The target is a DUF362 domain-containing protein from a termite gut metagenome, possibly just one domain of it.

Target sequence: MIPAHLESYYRPVTLRHGKSLKETKIHEAILDADVWINVPVLKHHGGANLSISMKNLMGIVWNRRYFHSHDLQQCIADICTLEKKPMLNVVDAYRLMKTNGPQGRTVADVVNTKAQFISQDIVAVDTAAAKFFNQVREMPLEIVGHLANGQALNLGTMNLDKLNVQRIRV

Starting minibinder: MRVRVRVNWRSNNLLIIIEIDDEPSEEEVRRRLPGSEDEEEVEEALERLQRRLMRAATLQVIENFLEYLPRRRRR

The predicted pose of the binder on its target:
């Protein structure tokens, strides 16, 4: 992240509904954008358990270390309360890397699952992606705590039964 | 090979799932690579085609979304 060493590109923002992250600095390119499409890659993350659409927003923040030294799962949900929101989330789940970290192995098992998840609802799309990941490697939804935290902040729904699901098979 | 995507963005709480089904088949790829007897070459061609199909479908969904957005001019 080459612009990361230039703090002048980041503007202070108050997150009025944030619980753990209440103030942060956001990259001006995001704040000034007319169209913002969030395109994360579904993957395991040691701290957050999964890295999907919600966690991807950490990439626009100057001081990401604050997240890791404070309730990470809540901070991830808090950053999503930013008034400027991505219009669409496009989750790349074409290839999933299973991490064998607890076993101490360096060889990553790759599964070509050949799927993508797309929604305007950042909590719903990440919930669907998390359930999909759980089919490949055990990942109970409750340990991906930012999902429930995001729902509690009215950022979206974890209840996939409420969604209008459209499947496109190619 | 044709990719057709129809999305009703008026629907609230829409979740779109794009998956590679069984198209194109390995047999279909072999017909487009005449003279290839290398199983690895056919498999790689199939993967490239499947990734291209996923990209095409994804782009159609995104383009359809952008066309749905309100056309408001600030300039």
């Amino acid at each position: 992240m080459i612009p990361a060493h230039l703090e002048s590109y980041y503007r202070p923002v108050t997150l009025r509904h944030g619980k753990s992250l209440k103030e942060t600095k956001i990259h001006e390119a995001i704040l000034d954008a007319d169209v913002w499409i969030n395109v994360p890659v579904l993957k395991h993350h040691g701290g957050a358990n999964l890295s999907i659409s919600m966690k991807n927003l950490m990439g626009i923040v100057w001081n990401r270390r604050y997240f890791h030294s404070h309730d990470l799962q809540q901070c991830i949900a808090d950053i999503c309360t930013l008034e400027k929101k991505p219009m669409l989330n496009v989750v790349d789940a074409y290839r999933l890397m299973k991490t064998n970290g607890p076993q101490g192995r360096t060889v990553a098992d790759v599964v070509n699952t050949k799927a993508q998840f797309i929604s305007q609802d950042i909590v719903a799309v990440d919930t669907a992606a998390a359930k999909f990941f759980n089919q490949v490697r055990e990942m109970p939804l409750e340990i991906v705590g930012h999902l429930a935290n995001g729902q509690a902040l009215n950022l979206g729904t974890m209840n996939l039964d409420k969604l209008n699901v459209q499947r496109i098979r190619v | 090979m044709r990719v057709r995507v129809r999305v009703n963005w008026r629907s609230n709480n829409l979740l779109i799932i794009i998956e590679i089904d069984d198209e194109p088949s390995e047999e279909e790829v072999r017909r487009r690579l005449p003279g290839s007897e290398d199983e690895e070459e056919v498999e790689e061609a199939l993967e490239r085609l499947q990734r291209r199909l996923m990209r095409a479908a994804t782009l159609q969904v995104i383009e359809n979304f952008l066309e749905y957005l309100p056309r408001r001019r600030r300039r």

Every structure and binding outcome here is a computational prediction, not a measurement.

What does Met54→Gln do in the binder's second helix?

Result: Predicted binding is weaker. Met54 lies against the target's Tyr94, Ala115 and Gln116, and glutamine keeps Tyr94 and Gln116 but loses Ala115. The two side chains are similar in length, so this spot probably prefers methionine's nonpolar tip to an amide. The starting design remains the parent sequence.

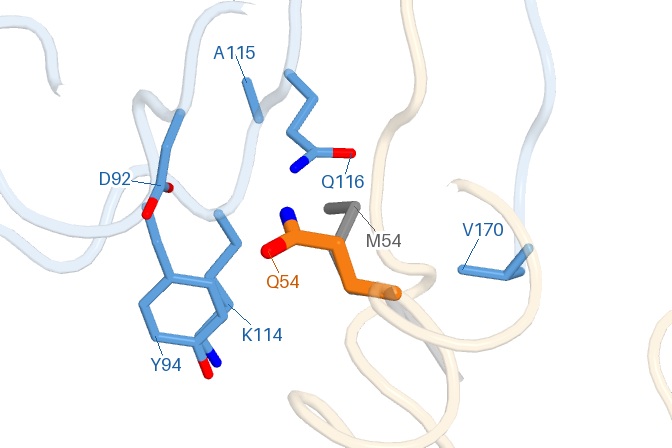
Met54→Gln near target Tyr94, Ala115 and Gln116, with the old side chain gray, the new one orange and the target's residues blue. Here and below, any dashes link polar atoms that lie close in one sampled model; the text goes by what most predictions agree on, which may be fewer bonds.

How does the binder fare with Ser11→Ile, Glu41→Ala, Leu46→Ala and Arg51→Gln together?

Result: The combination is predicted to strengthen binding. In a binder loop, Ile11 rests against the target's Asn164, which serine only grazed. On the second helix, Gln51 keeps arginine's contact with target Tyr94 without placing a positive charge beside target Arg95. Positions 41 and 46 have no consistent target contact before or after. The binder's Asp21 and Asp22 also gain salt bridges to target Arg169 and Lys114, respectively.

Less repulsion and closer packing are both plausible reasons, but no single change can take the credit. All four carry forward into the new parent sequence.

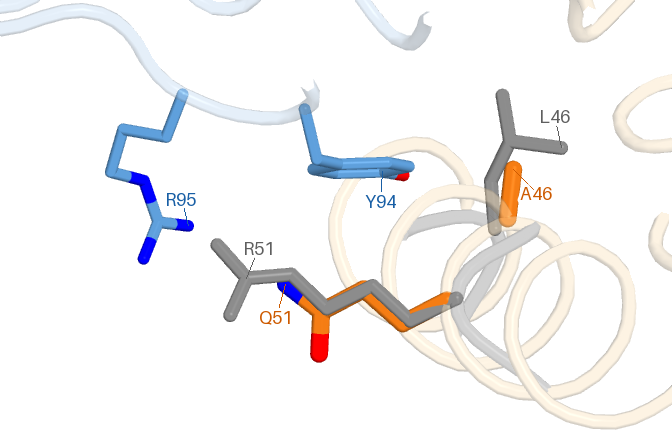
Arg51→Gln and Leu46→Ala, shown with target Tyr94 and Arg95.

What happens with Leu14→Met, Glu19→Pro, Met54→Ala and Phe65→Tyr?

Result: This design underperforms badly in silico and is dropped. In the binder's strand, Glu19 forms salt bridges with target Arg167 and Arg169 and backbone hydrogen bonds with Ile168 and Val170. Proline, with neither a charge nor a backbone NH, loses them all and merely leans on Arg169. Ala54 hardly reaches target Tyr94, and Met14 loses touch with target Gln166. Tyr65 adds hydrogen bonds to the target's Met87 backbone and Gln120, but the losses apparently outweigh them.

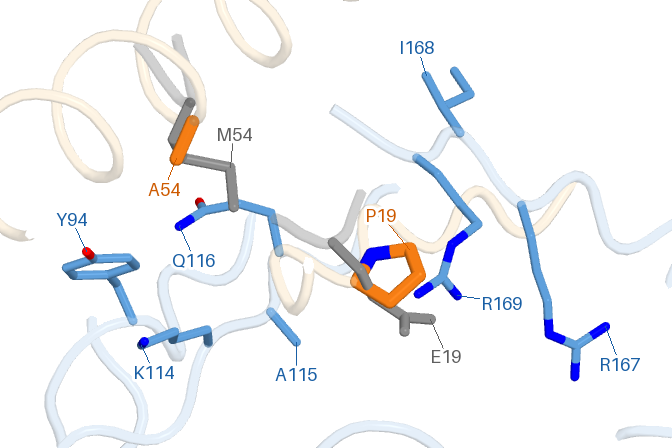
Glu19→Pro and Met54→Ala, with target Tyr94, Ala115, Gln116 and Arg167 to Arg169.

Does Arg73→Met matter in the binder's tail?

Result: Predicted binding is essentially unchanged. Arginine has no lasting contact with the target, while methionine settles against its Met87. A nonpolar contact from a probably flexible tail seems to be worth little, and the parent sequence keeps Arg73.

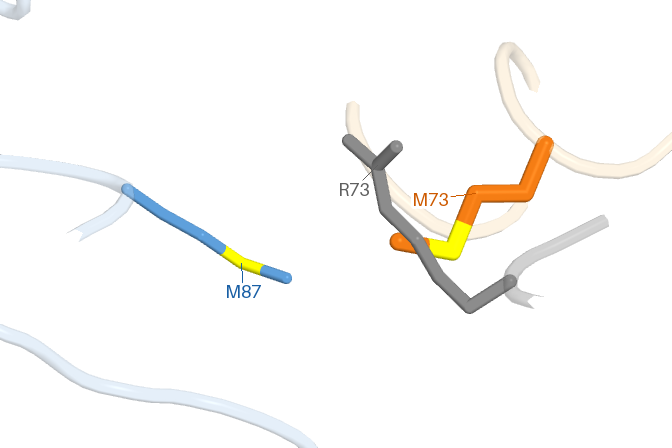
Arg73→Met beside target Met87, with the old binder laid onto the new pose.

What about Leu53→Met, on the second helix?

Result: The change is expected neither to help nor to hurt. Leucine just brushes Val170, the target's terminal residue, and the more flexible methionine makes fuller contact. One hydrophobic side chain seems about as suitable as the other, so Leu53 stays.

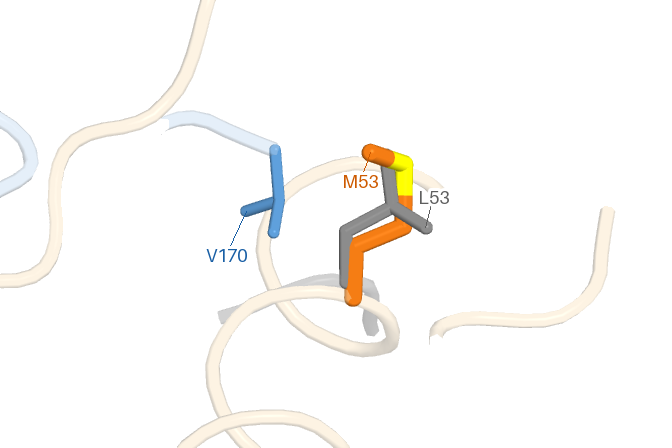
Leu53→Met next to target Val170.

How does the interface respond to Met54→Glu?

Result: Predicted binding is much weaker. Glutamate still touches the target's Tyr94, Ala115 and Gln116, and even adds a hydrogen bond to the Ala115 backbone. Elsewhere, binder Asp22 loses its salt bridge to target Lys114. The likely problem is the cost of pulling a charged group out of water, which a hydrogen bond may not repay. That fits the milder setback with neutral glutamine, and Met54 is retained.

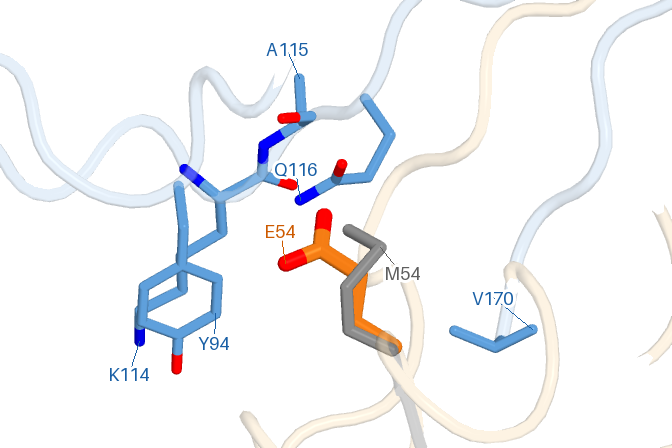
Met54→Glu among target Tyr94, Lys114, Ala115 and Gln116.

What comes of removing a charge from the second helix with Glu47→Gln?

Result: The design performs on a par with the parent sequence in silico. Glu47 hydrogen-bonds to target Tyr94 and forms a salt bridge with Lys114, whereas glutamine only skims Tyr94. Those polar interactions appear dispensable, perhaps because water competes for them. The change is not adopted.

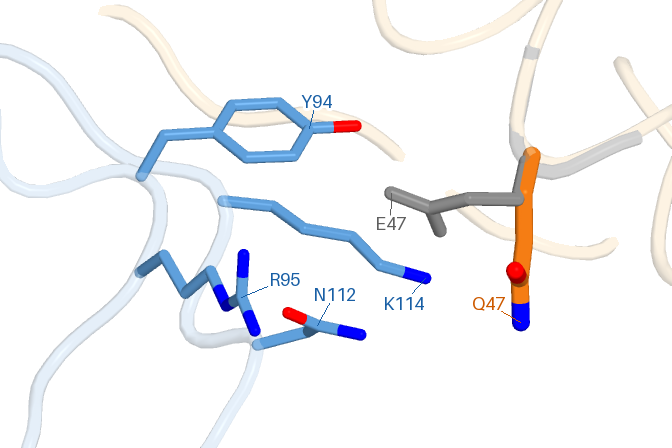
Glu47→Gln near target Tyr94 and Lys114.

What is the effect of Asn13→Gly, in the loop leading into the binder's strand?

Result: Predicted binding holds steady. Glycine gives up asparagine's contact with target Leu163 but preserves the backbone hydrogen bond to Asn164. This suggests that the side chain contributes little here. The parent sequence keeps Asn13.

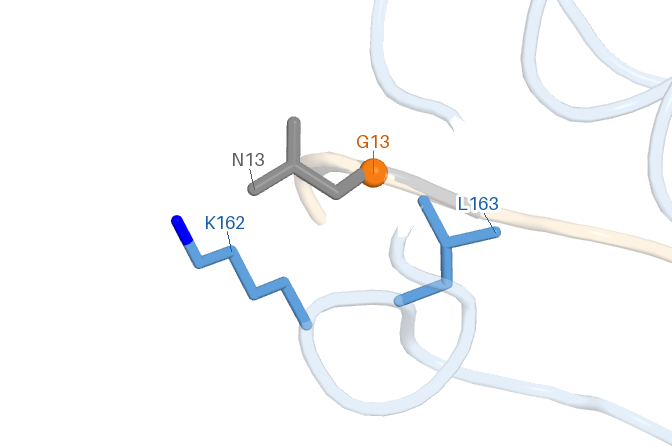
Asn13→Gly beside target Lys162 and Leu163.

How does Phe65→His play out, late in the second helix?

Result: It is expected to hurt. Both rings sit against the target's Met87, Leu88 and Gln120, and histidine adds a hydrogen bond to Gln120. It is smaller and more polar, though, and probably a poorer partner for methionine and leucine. The binder's Ile20 and Asp22 also lose contacts with target Val170 and Lys114, respectively. Phe65 stays.

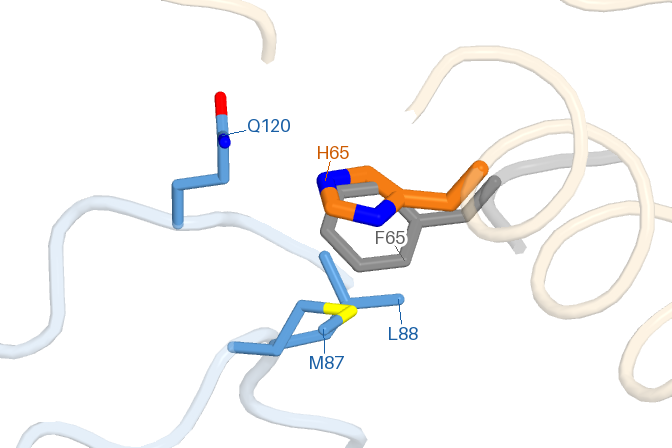
Phe65→His against target Met87, Leu88 and Gln120.

And Leu66→Ile, one residue along?

Result: There is no real difference in predicted binding. Either side chain makes only glancing contact with the target's Val35 and Ile37, so moving the branch point likely matters little. Leu66 is kept.

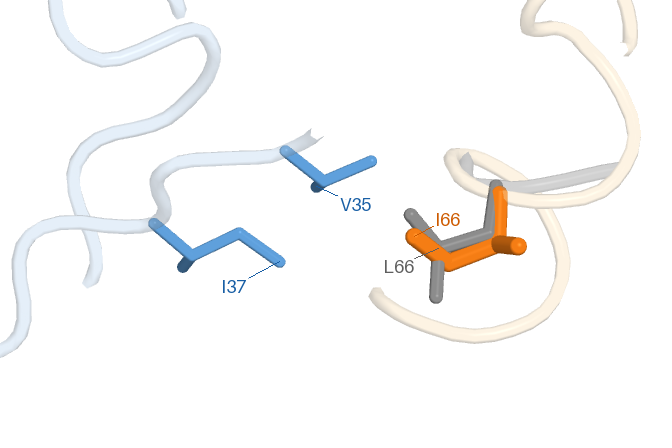
Leu66→Ile near target Val35 and Ile37.

What follows from combining Leu14→Gln, Leu15→Asn, Glu19→Phe and Arg73→Trp?

Result: The set is predicted to weaken binding sharply, and it is discarded. Binder Leu15 normally nestles among the target's Val125, Ala128, Leu163 and Val165, but polar asparagine keeps only Leu163 of that hydrophobic cluster. Gln14 loses regular contact with the target, including the backbone hydrogen bond to Ser119. Phe19 trades its salt bridges for contacts that include target Phe117 and Phe132, while Trp73 reaches target Met87.

The pose also shifts. Position 19 now pairs its backbone with target Gln166 and Ile168 instead of Ile168 and Val170, suggesting that the strand has slipped out of register. Losing Leu15 as an anchor could contribute, though this design cannot isolate it.

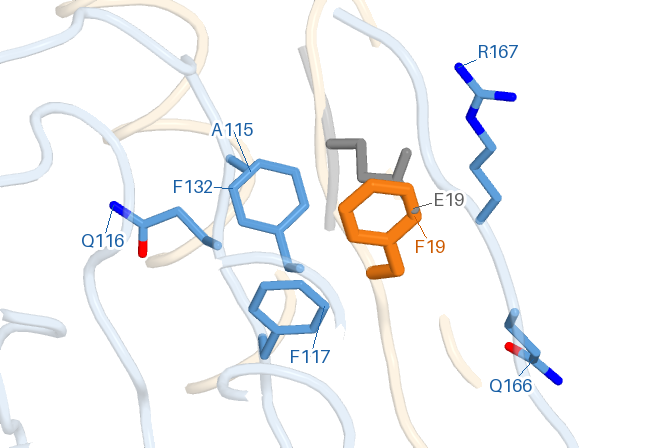
Glu19→Phe with target Phe117, Phe132, Gln166 and Arg167, the old binder laid onto the new pose.

What does a larger side chain do at Ile62→Phe, on the second helix?

Result: The design underperforms the parent sequence in silico. Isoleucine sits against the target's Val90, while phenylalanine leaves it for Ile37, and binder Asp22 loses its salt bridge to target Lys114. Both side chains are hydrophobic, so shape is the probable issue: the ring may not fit where isoleucine does. Ile62 remains.

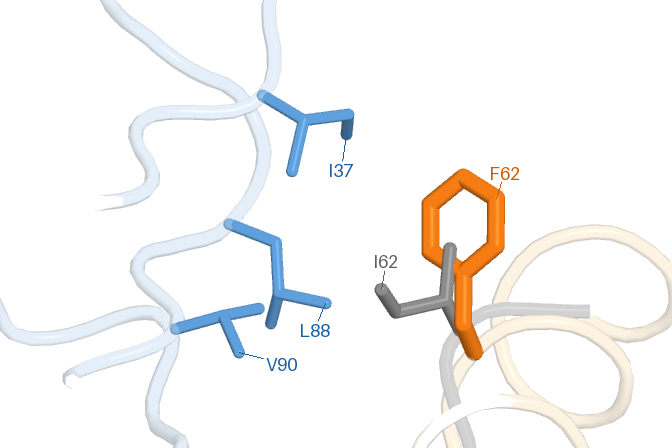
Ile62→Phe among target Ile37, Leu88 and Val90.

What about Ile17→Met, in the middle of the binder's strand?

Result: Predicted binding stays about level. Methionine keeps the contact with target Phe117 and exchanges Val165 and Arg167 for Phe132. The backbone hydrogen bonds to target Gln166 and Ile168 persist, so either nonpolar side chain seems compatible with the strand pairing. The parent sequence retains Ile17.

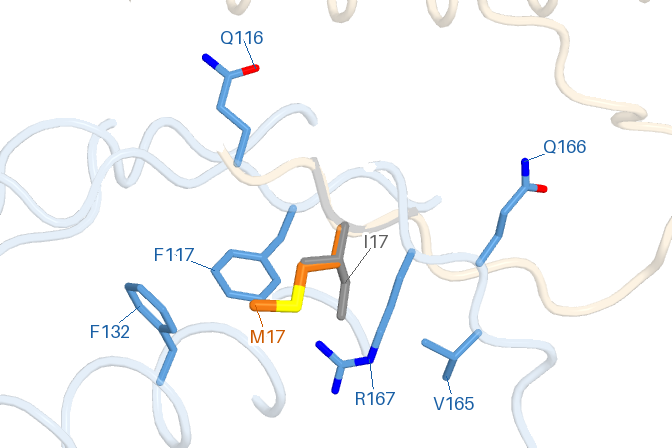
Ile17→Met near target Phe117, Phe132, Val165 and Arg167.

How do Asn13→Asp, Glu19→Asp, Leu53→Ala and Arg73→Ala work as a group?

Result: Together they are expected to hurt, and none is kept. The shorter Asp19 holds its backbone pairing and its salt bridge to target Arg167, but loses the one to Arg169. Binder Asp21 and Asp22 lose their salt bridges too. Asp13 keeps asparagine's contacts, Ala53 touches target Val170, and Ala73 makes only faint contacts around target Met87. Poorer charge pairing at the strand's end is a reasonable, unproven explanation.

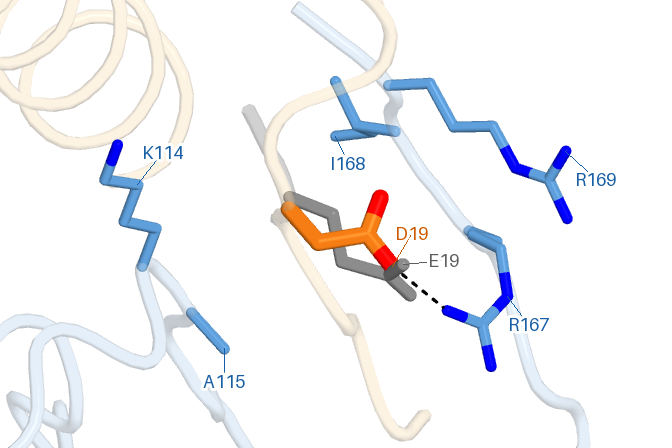
Glu19→Asp with target Ala115, Arg167, Ile168 and Arg169.

What does Pro24→Arg do, early in the binder's first helix?

Result: Predicted binding is stronger. Proline has no stable target contact, and arginine only grazes the target's Arg169 and Val170. Meanwhile, binder Ile20 loses target Val170, and binder Glu47 loses its polar links to target Tyr94 and Lys114. The contacts do not explain the gain, though replacing a rigid proline may let the helix settle differently. Arg24 joins the parent sequence.

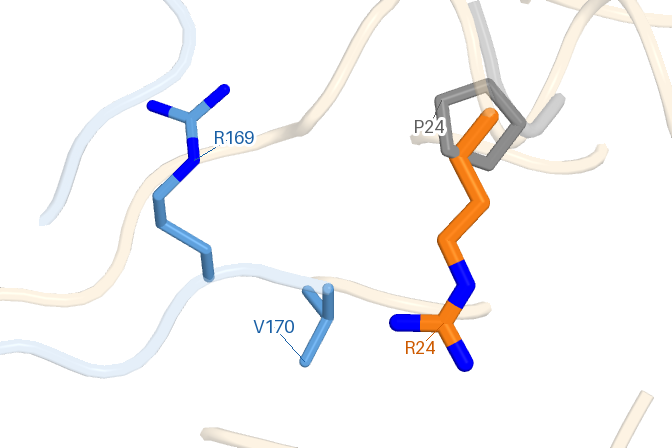
Pro24→Arg near target Arg169 and Val170.

What happens when Leu14→Glu, Leu53→Phe, Met54→Tyr and Phe65→Val are combined?

Result: The design falls far behind the parent sequence in silico and is set aside. Glu14 adds a hydrogen bond to target Asn164, and Phe53 touches target Val170 as leucine now does. Tyr54 gains hydrogen bonds to the target's Asp92, Gln116 and Ala115 backbone. The small Val65 keeps target Leu88 but loses Met87 and Gln120, and binder residues 11 to 13 lose contacts around target Leu163 and Asn164. The blame cannot be divided, but new hydrogen bonds again seem a poor exchange for well-fitted nonpolar side chains.

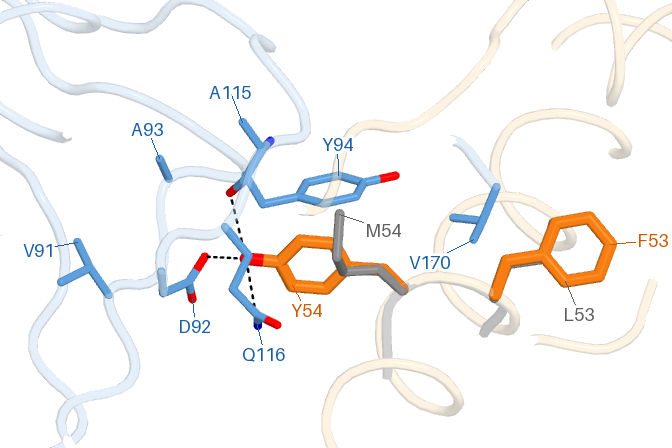
Met54→Tyr and Leu53→Phe, with target Asp92, Tyr94, Ala115, Gln116 and Val170.

Does Val7→Ile make a difference in the binder's opening loop?

Result: Predicted binding is much the same. Both residues only lightly touch the target's Gln166 and Ile168, so the extra carbon seems to find little to do. Val7 stays.

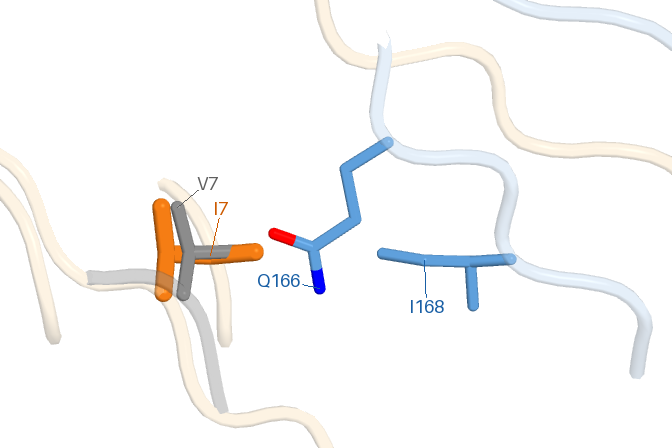
Val7→Ile near target Gln166 and Ile168.

The best design overall carries Ser11→Ile, Pro24→Arg, Glu41→Ala, Leu46→Ala and Arg51→Gln. Its interface is modelled with confidence, and its predicted binding is far stronger than the starting design's.

Final sequence: MRVRVRVNWRINNLLIIIEIDDERSEEEVRRRLPGSEDEEAVEEAAERLQQRLMRAATLQVIENFLEYLPRRRRR

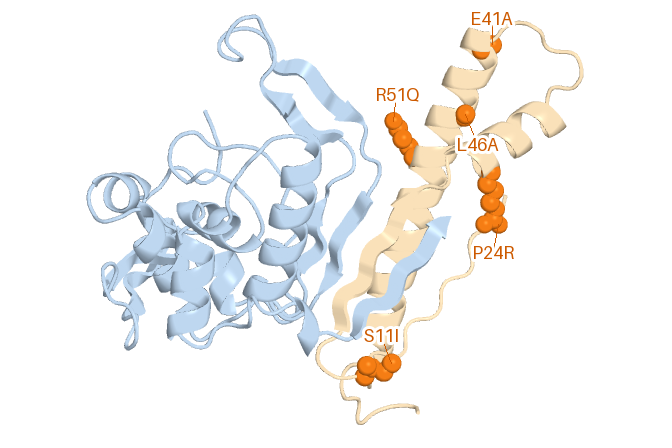
The final complex, with the target pale blue, the binder pale orange and side chains that differ from the start as orange spheres.

For this target, the predictions favor a binder strand, residues 14 to 20, that pairs its backbone with target residues 114 to 119 on one side and 164 to 170 on the other. Its side chains are mostly nonpolar: Leu15 fills the cluster around target Val125 and Val165, and isoleucine or methionine at 17 meets target Phe117. Acidic Glu19 and Asp22 complement the target's Arg167, Arg169 and Lys114, although the support for Leu15 and Glu19 comes only from combined changes.

On the second helix, the predictions favor methionine at 54 against target Tyr94 and Ala115, a compact branched hydrophobe at 62 against Val90, and a nonpolar aromatic ring at 65 against Met87 and Leu88. Neutral glutamine at 51 and arginine at 24 belong to the best design, for less certain reasons. Binder positions 7, 13, 47, 53, 66 and 73 each tolerate the single change tried.

The things to avoid are polar or charged groups at 54, a polar ring at 65, a bulky ring at 62 and, probably, anything that disturbs the strand pairing. In these models, an added hydrogen bond does not make up for a poorer hydrophobic fit.